The target is the HopJ type III effector protein, and the binder is a nanobody, numbered sequentially along its chain.

Target sequence: MAQALLEQLKNGQAKFADVMSYIEQHYTHTPTAFQNGAQHNASTENQGSAKVFSFAQLNGLNPEDTLALFAEHYAVVLATPESTDHQNIRQFMQHGWQGIKFEGQALAAK

Starting nanobody: QVQLQESGGGLVQPGGSLRLSCAASGTTVSSAWMGWYRQAPGKERELVASILGFGGTVYAESVEGRFTISRDNVKNTLYLQMNSLKPEDTAMYYCRDFESKSWGQGTQVTVSS

This is the structural model for those sequences.
């Protein structure tokens, strides 16, 4: 299921909007707060990241494949290691899964 | 407070090898997002290689296949193994800890016949 999406992302043939559409097609999203390293995310903030991290956890993805789900945004972060935007990507690059803690269930399978 | 100290630079002929070291204190290298930058005369500092907190590695296209970034958890040290060195690799090489935004003082690598 997730493997085909990851291959398209690796080949540069999928964008972040495709990841969001894929998740929305297969899961019901509930806005949920979560901690990511030093970044606290309220349930009203960064819910695209909540979807990525929750989807990756439910599908048992390793940290590298999880970062690939951010698509062009991950590429921007890789090209700008000194910038401070996209903090959820940067925090996950530092801490991986050890830094992720959800306050509830962000995604439920349809 | 994070402190970084580079070493291992020197003069080497084209095709040669060097291993750079970055001894760290104030951070745990084995779980840190860190990298190596280089700056050639008259050029901007550029990222050469990085290692992510969980161990994944990223390389600049110009060094991929020739350079290897690694860590020694016991010595709390970051390494850059540089093989097949070319004159264009000549630069001051700097260690960077991305979370603390710390730099080392740099170590000079000169590739010349």
């Amino acid at each position: 299921m997730a493997q085909a999406l990851l291959e398209q992302l690796k080949n540069g043939q999928a964008k972040f909007a495709d990841v969001m559409s894929y998740i929305e097609q297969h899961y019901t999203h509930t806005p949920t707060a979560f901690q990511n390293g030093a970044q606290h995310n309220a349930s009203t903030e960064n819910q695209g990241s909540a979807k990525v991290f929750s989807f990756a956890q439910l599908n048992g993805l390793n940290p590298e494949d999880t970062l690939a789900l951010f698509a062009e945004h991950y590429a921007v972060v890789l090209a700008t290691p000194e910038s401070t935007d996209h903090q959820n990507i940067r925090q996950f690059m530092q801490h991986g899964w050890q830094g992720i803690k959800f306050e509830g269930q962000a995604l439920a399978a349809k | 407070q994070v402190q970084l100290q580079e070493s291992g630079g020197g003069l080497v002929q084209p095709g040669g090898s060097l291993r750079l070291s970055c001894a760290a204190s104030g951070t745990t290298v084995s779980s840190a997002w860190m990298g190596w930058y280089r700056q050639a005369p008259g050029k901007e500092r550029e990222l050469v290689a990085s290692i992510l907190g969980f161990g994944g590695t990223v390389y600049a296209e110009s060094v991929e296949g020739r350079f290897t970034i690694s860590r020694d958890n016991v010595k709390n040290t970051l390494y850059l193994q540089m093989n097949s060195l070319k004159p264009e690799d000549t630069a001051m090489y700097y260690c960077r800890d991305f979370e603390s935004k710390s730099w080392g003082q740099g170590t000079q690598v000169t590739v010349s016949s």

All structures and binding effects here are computed rather than measured, and they may be mistaken.

## Design 1: G53S

With the starting nanobody as the reference, G53S sharply lowers predicted affinity for the target. G53 sits in CDR2, where it forms a backbone-to-backbone hydrogen bond with the target's M93. With serine, the complex can no longer be modelled reliably. Glycine allows close approach and unusual backbone angles, so even a small side chain may crowd or reshape this loop.

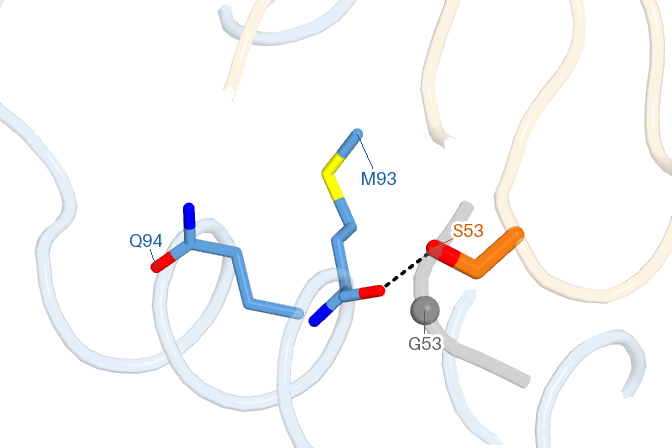
G53S beside target M93 and Q94, with the old side chain in gray, the new one in orange and target residues in blue. These views use one predicted model apiece and draw its polar contacts as dashes; a bond that most other predictions lack is treated as absent in the text.

## Design 2: W33D

The predicted binding verdict for W33D is much worse. In the reference, this CDR1 tryptophan lies against target R90, M93 and Q94, with a backbone hydrogen bond to Q94. The aspartate version finds no convincing binding position. A negative charge near the target's R90 might look attractive, but it probably cannot replace the broad surface of the indole ring.

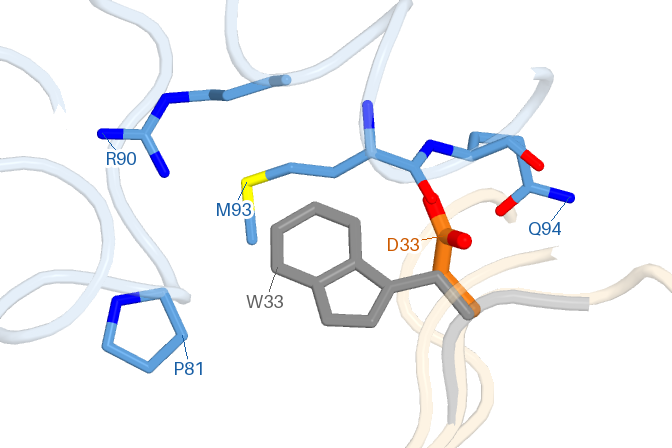
W33D laid onto the earlier design's pose, with target P81, R90, M93 and Q94.

## Design 3: K101V

The computed verdict on K101V is greatly reduced binding. K101, in CDR3, only grazes the target's T84, yet valine leaves the nanobody without a dependable placement. So faint a contact does not explain the loss. An effect on the loop's shape or charge is possible.

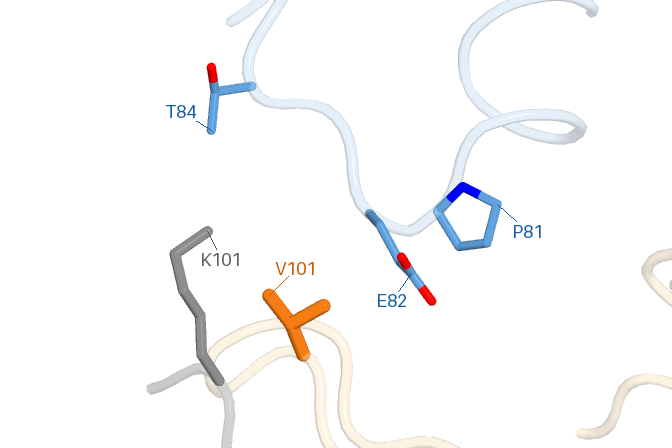
K101V near target P81, E82 and T84.

## Design 4: E99Q

In our computational screen, E99Q is predicted to weaken binding severely. E99 in CDR3 rests against target Q94 and hydrogen-bonds to target H95. Glutamine keeps the shape while dropping the charge, but gives no trustworthy model of the complex. The carboxylate may be a better partner for that histidine than an amide is.

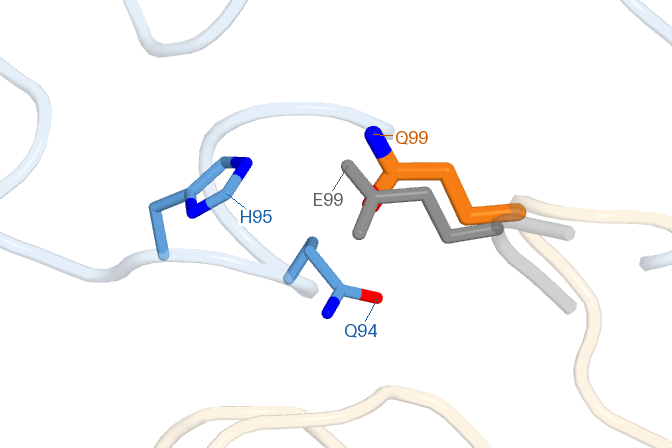
E99Q alongside target Q94 and H95.

## Design 5: F98E

Taken on its own, F98E appears to strongly disfavor binding in the model. The CDR3 ring of F98 covers target P81 and E82, and with glutamate the binding position becomes uncertain. Aromatic rings pack well against proline. The mutation gives that up and would put a negative charge beside the target's E82, and both changes probably hurt.

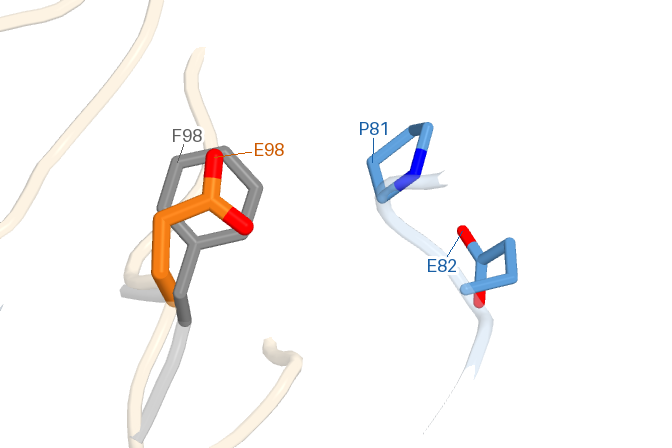
F98E next to target P81 and E82.

## Design 6: R96K

Against the reference, R96K causes a large drop in predicted affinity. R96 in CDR3 forms a salt bridge with target E82. Lysine is also positive, yet no reliable complex emerges. Charge alone seems insufficient: arginine reaches farther, and its flat guanidinium group can engage a carboxylate in ways that lysine's amine cannot.

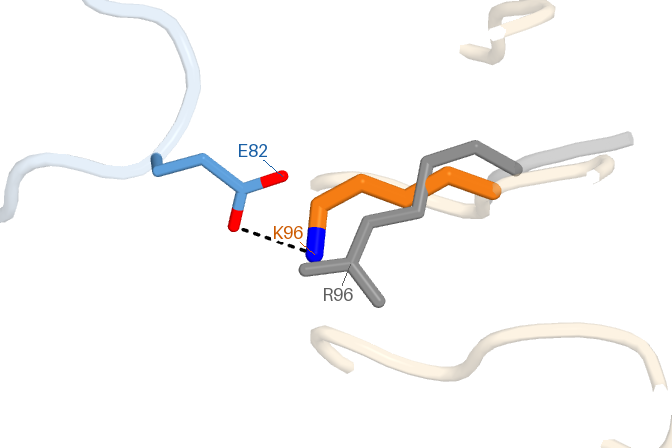
R96K with target E82.

## Design 7: F98I

For F98I, the modelled binding verdict is far worse. Isoleucine keeps this CDR3 position hydrophobic, but the arrangement in which F98 covers target P81 and E82 gives way to an uncertain one. This suggests that the site needs the reach and flat face of a ring, which a short, branched side chain lacks.

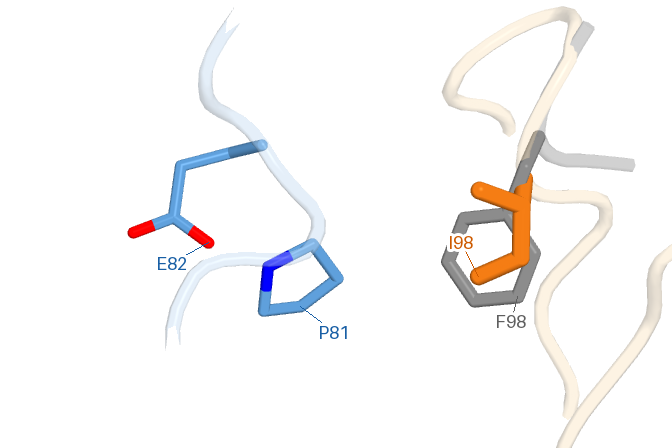
F98I beside target P81 and E82.

## Design 8: F54I

The verdict on F54I is reduced predicted binding. F54 extends from CDR2 onto P63 and L67, a nonpolar patch on a target helix. With isoleucine, the model cannot settle on a placement. Branching right next to the backbone may fit this loop poorly or point the side chain the wrong way.

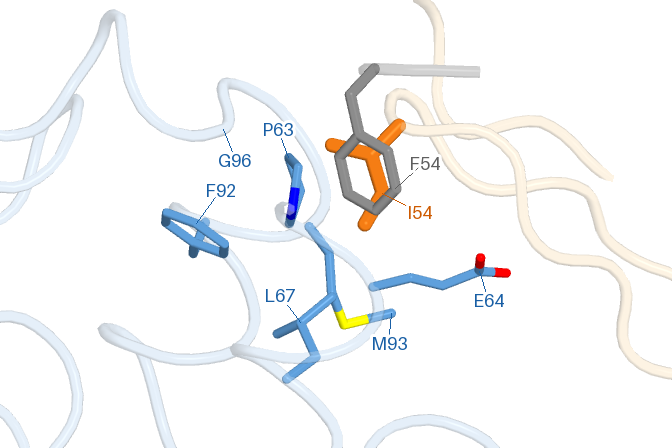
F54I among target P63, E64, L67, F92, M93 and G96.

## Design 9: G56T

Our screen predicts that G56T weakens binding. G56 in CDR2 makes no consistent contact with the target, and the threonine variant has no well-defined bound position. Contacts offer no explanation here, though the loop may depend on glycine's flexibility to turn. The starting nanobody remains the reference.

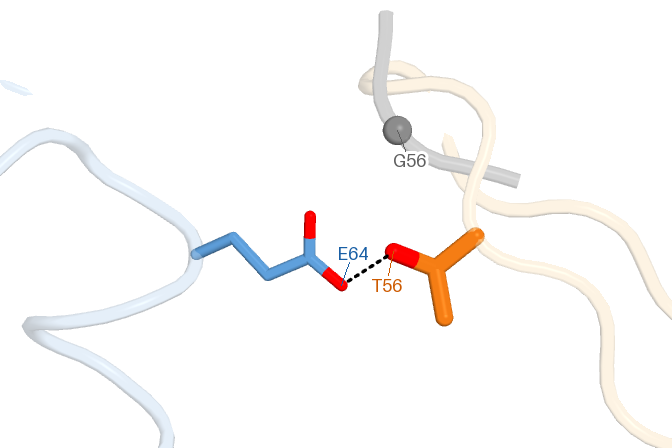
G56T near target E64.

## Design 10: E99Y

By itself, E99Y appears to favor binding in the prediction. Glutamate's hydrogen bond to target H95 disappears. The tyrosine still leans on target Q94, and it hydrogen-bonds to the backbone of target M93 and Q94.

The whole nanobody also shifts. Its W33 lets go of target Q94 and picks up V77 and L78, its L52 reaches target Y74, and its G53 loses the backbone bond to target M93. A long aromatic side chain with a polar tip seems to support a different seating, with more nonpolar packing. Negative charge is evidently not essential at position 99. E99Y is carried forward in the new reference.

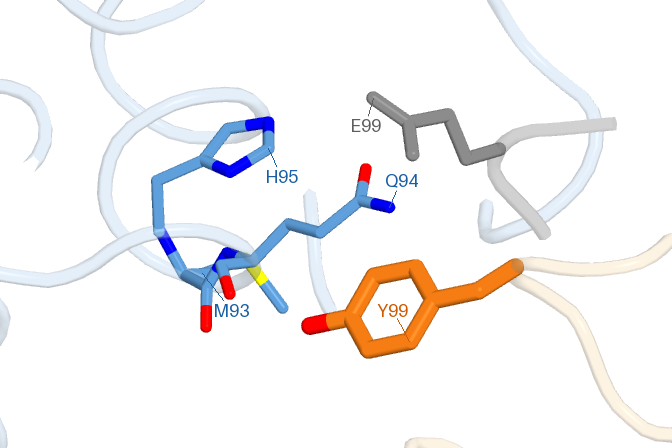
E99Y with target M93, Q94 and H95.

## Design 11: F54L

With the E99Y design as the baseline, F54L leaves predicted affinity about level. In this reference, F54 touches target P63, E64 and L67, whereas leucine keeps only E64. The lost packing costs surprisingly little. Leucine branches farther from the backbone than isoleucine and may suit the loop better, although the two were tested in different backgrounds. The reference keeps F54.

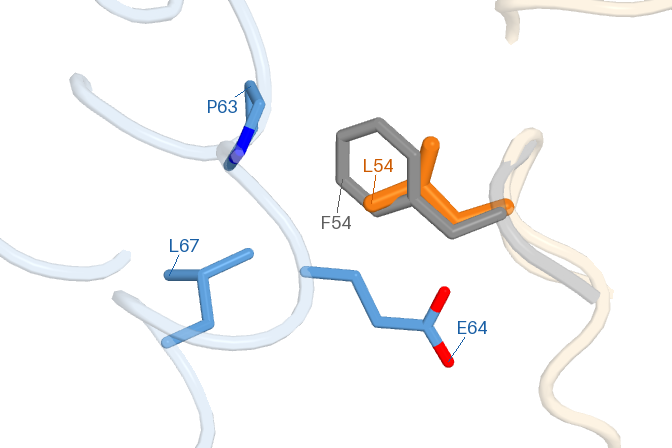
F54L beside target P63, E64 and L67.

## Design 12: V58A

The computed binding verdict for V58A is improved. V58 in CDR2 presses against target L78, while alanine has no lasting contact. Elsewhere, the nanobody's Y99 gains packing against target M93, and its L52 loses target Y74 and M93. These exchanges do not clearly explain the gain, but a smaller side chain may let the surfaces settle together more comfortably. The reference becomes E99Y/V58A.

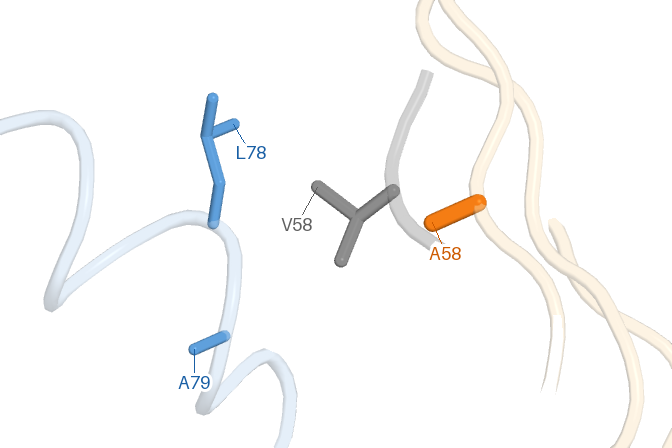
V58A near target L78 and A79.

## Design 13: Y99V

The predicted verdict on Y99V is drastically reduced binding. The reference's tyrosine lies against target M93 and Q94 and hydrogen-bonds to the M93 backbone. With valine, no credible complex is found. It is probably too short to span the same gap, and it has no polar tip to offer.

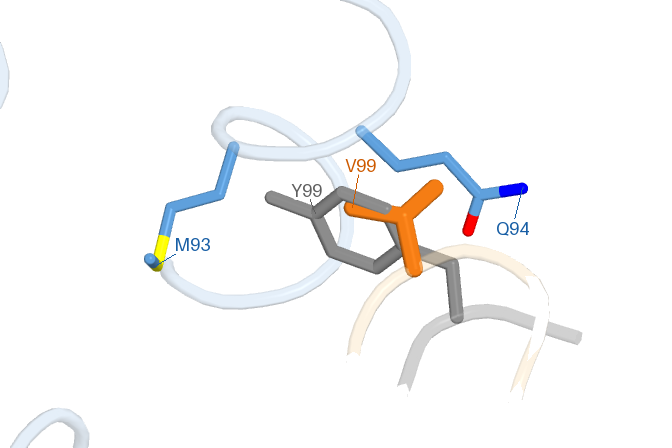
Y99V with target M93 and Q94.

## Design 14: F98Q

In the screen, F98Q is predicted to weaken binding. Glutamine holds on to target P81 but loses phenylalanine's contact with target E82. The nanobody's framework residue Y37 also loses its hydrogen bond and packing with E82, and its L52 leaves target L78.

New contacts appear: binder L47 meets target A79, binder L52 meets target Y74, and binder S50 hydrogen-bonds to the target's L78 backbone. They apparently do not compensate. Along with the glutamate and isoleucine results, this suggests that F98's ring helps hold the interface around target E82 together.

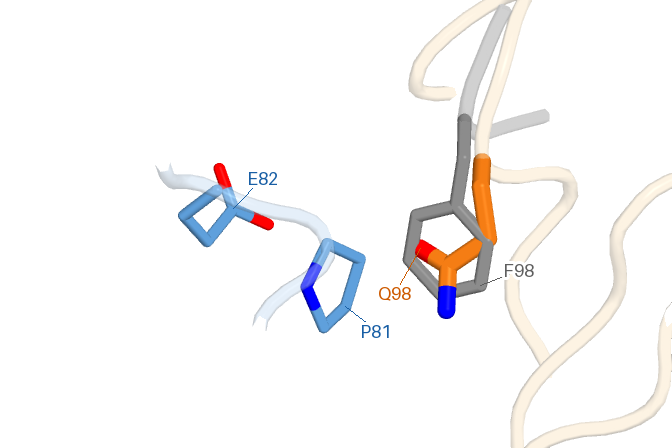
F98Q next to target P81 and E82.

## Design 15: Y99H

Considered alone, Y99H appears to disfavor binding in the model. Histidine preserves the contact with target Q94, but loses tyrosine's packing and backbone hydrogen bond at target M93. It costs less than valine does, which fits the idea that a ring helps here and that tyrosine's extra reach and hydroxyl help further.

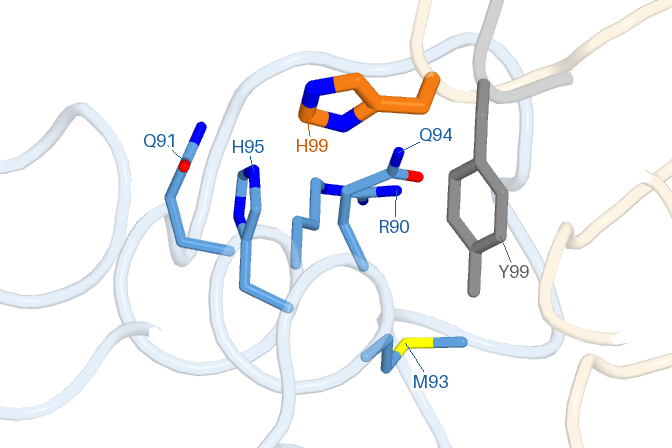
Y99H among target R90, Q91, M93, Q94 and H95.

## Design 16: L52A

Relative to the E99Y/V58A reference, L52A raises predicted affinity. L52 in CDR2 sits against target L78, whereas alanine only brushes L78 and M93. Its neighbors make up the difference: binder S50 hydrogen-bonds to the target's L78 backbone, binder A58 now contacts L78, and binder F54 adds target M93.

The nanobody's Y99 gives up its hydrogen bond and packing with target M93, so those contacts are not indispensable. Removing bulk plausibly lets CDR2 lie closer to the target. L52A is kept.

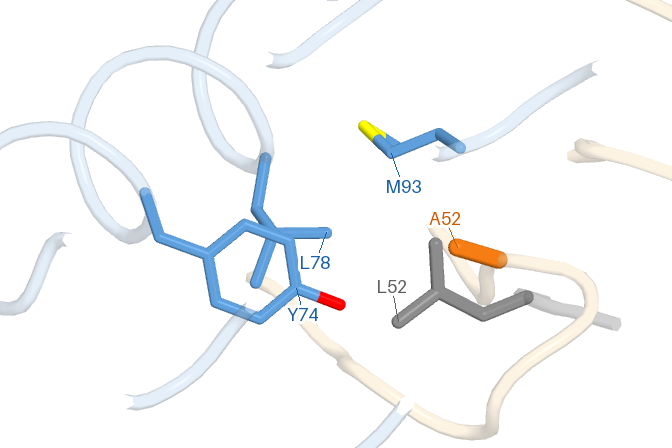
L52A with target Y74, L78 and M93.

## What this target wants

The best design overall is L52A/V58A/E99Y. It is predicted to bind far better than the starting nanobody, and its interface is modelled with confidence.

Final nanobody: QVQLQESGGGLVQPGGSLRLSCAASGTTVSSAWMGWYRQAPGKERELVASIAGFGGTAYAESVEGRFTISRDNVKNTLYLQMNSLKPEDTAMYYCRDFYSKSWGQGTQVTVSS

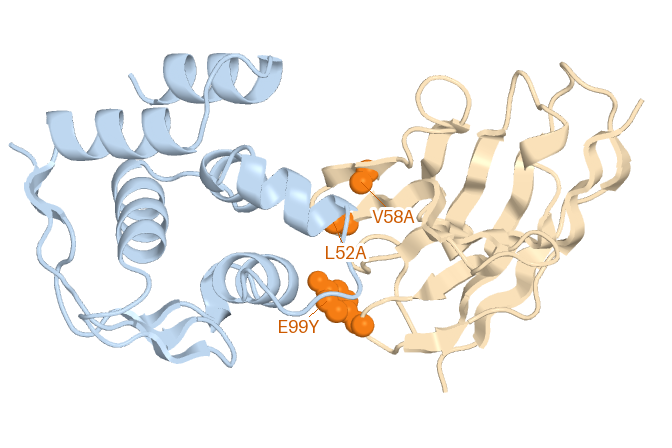
The whole final complex, with the target in pale blue, the nanobody in pale orange and the side chains that differ from the start as orange spheres.

The predictions favor a firm grip on the target loop carrying P81 and E82. The nanobody's R96 supplies a salt bridge to E82, its Y37 adds a hydrogen bond, its F98 covers both residues, and its L47 rests on P81. Arginine is preferred to lysine at binder position 96, and phenylalanine to all the replacements tried at 98.

Large aromatic side chains are favored elsewhere too. Binder W33 spans target V77, P81 and M93, and binder Y99, the best residue tried at its position, lies against target Q94. Binder F54 covers target P63, E64, L67 and M93, although leucine was tolerated there in an earlier background.

Around target L78, the predictions favor small side chains. With alanine at binder positions 52 and 58, S50 reaches the target's L78 backbone and A58 lies against target L78 and A79.

The changes to avoid are acidic replacements for the binder's W33 or F98, and valine or isoleucine in place of its interface rings. Judging from the starting background, the predictions also favor leaving the binder's G53, G56 and K101 alone, even though the last two hardly meet the target.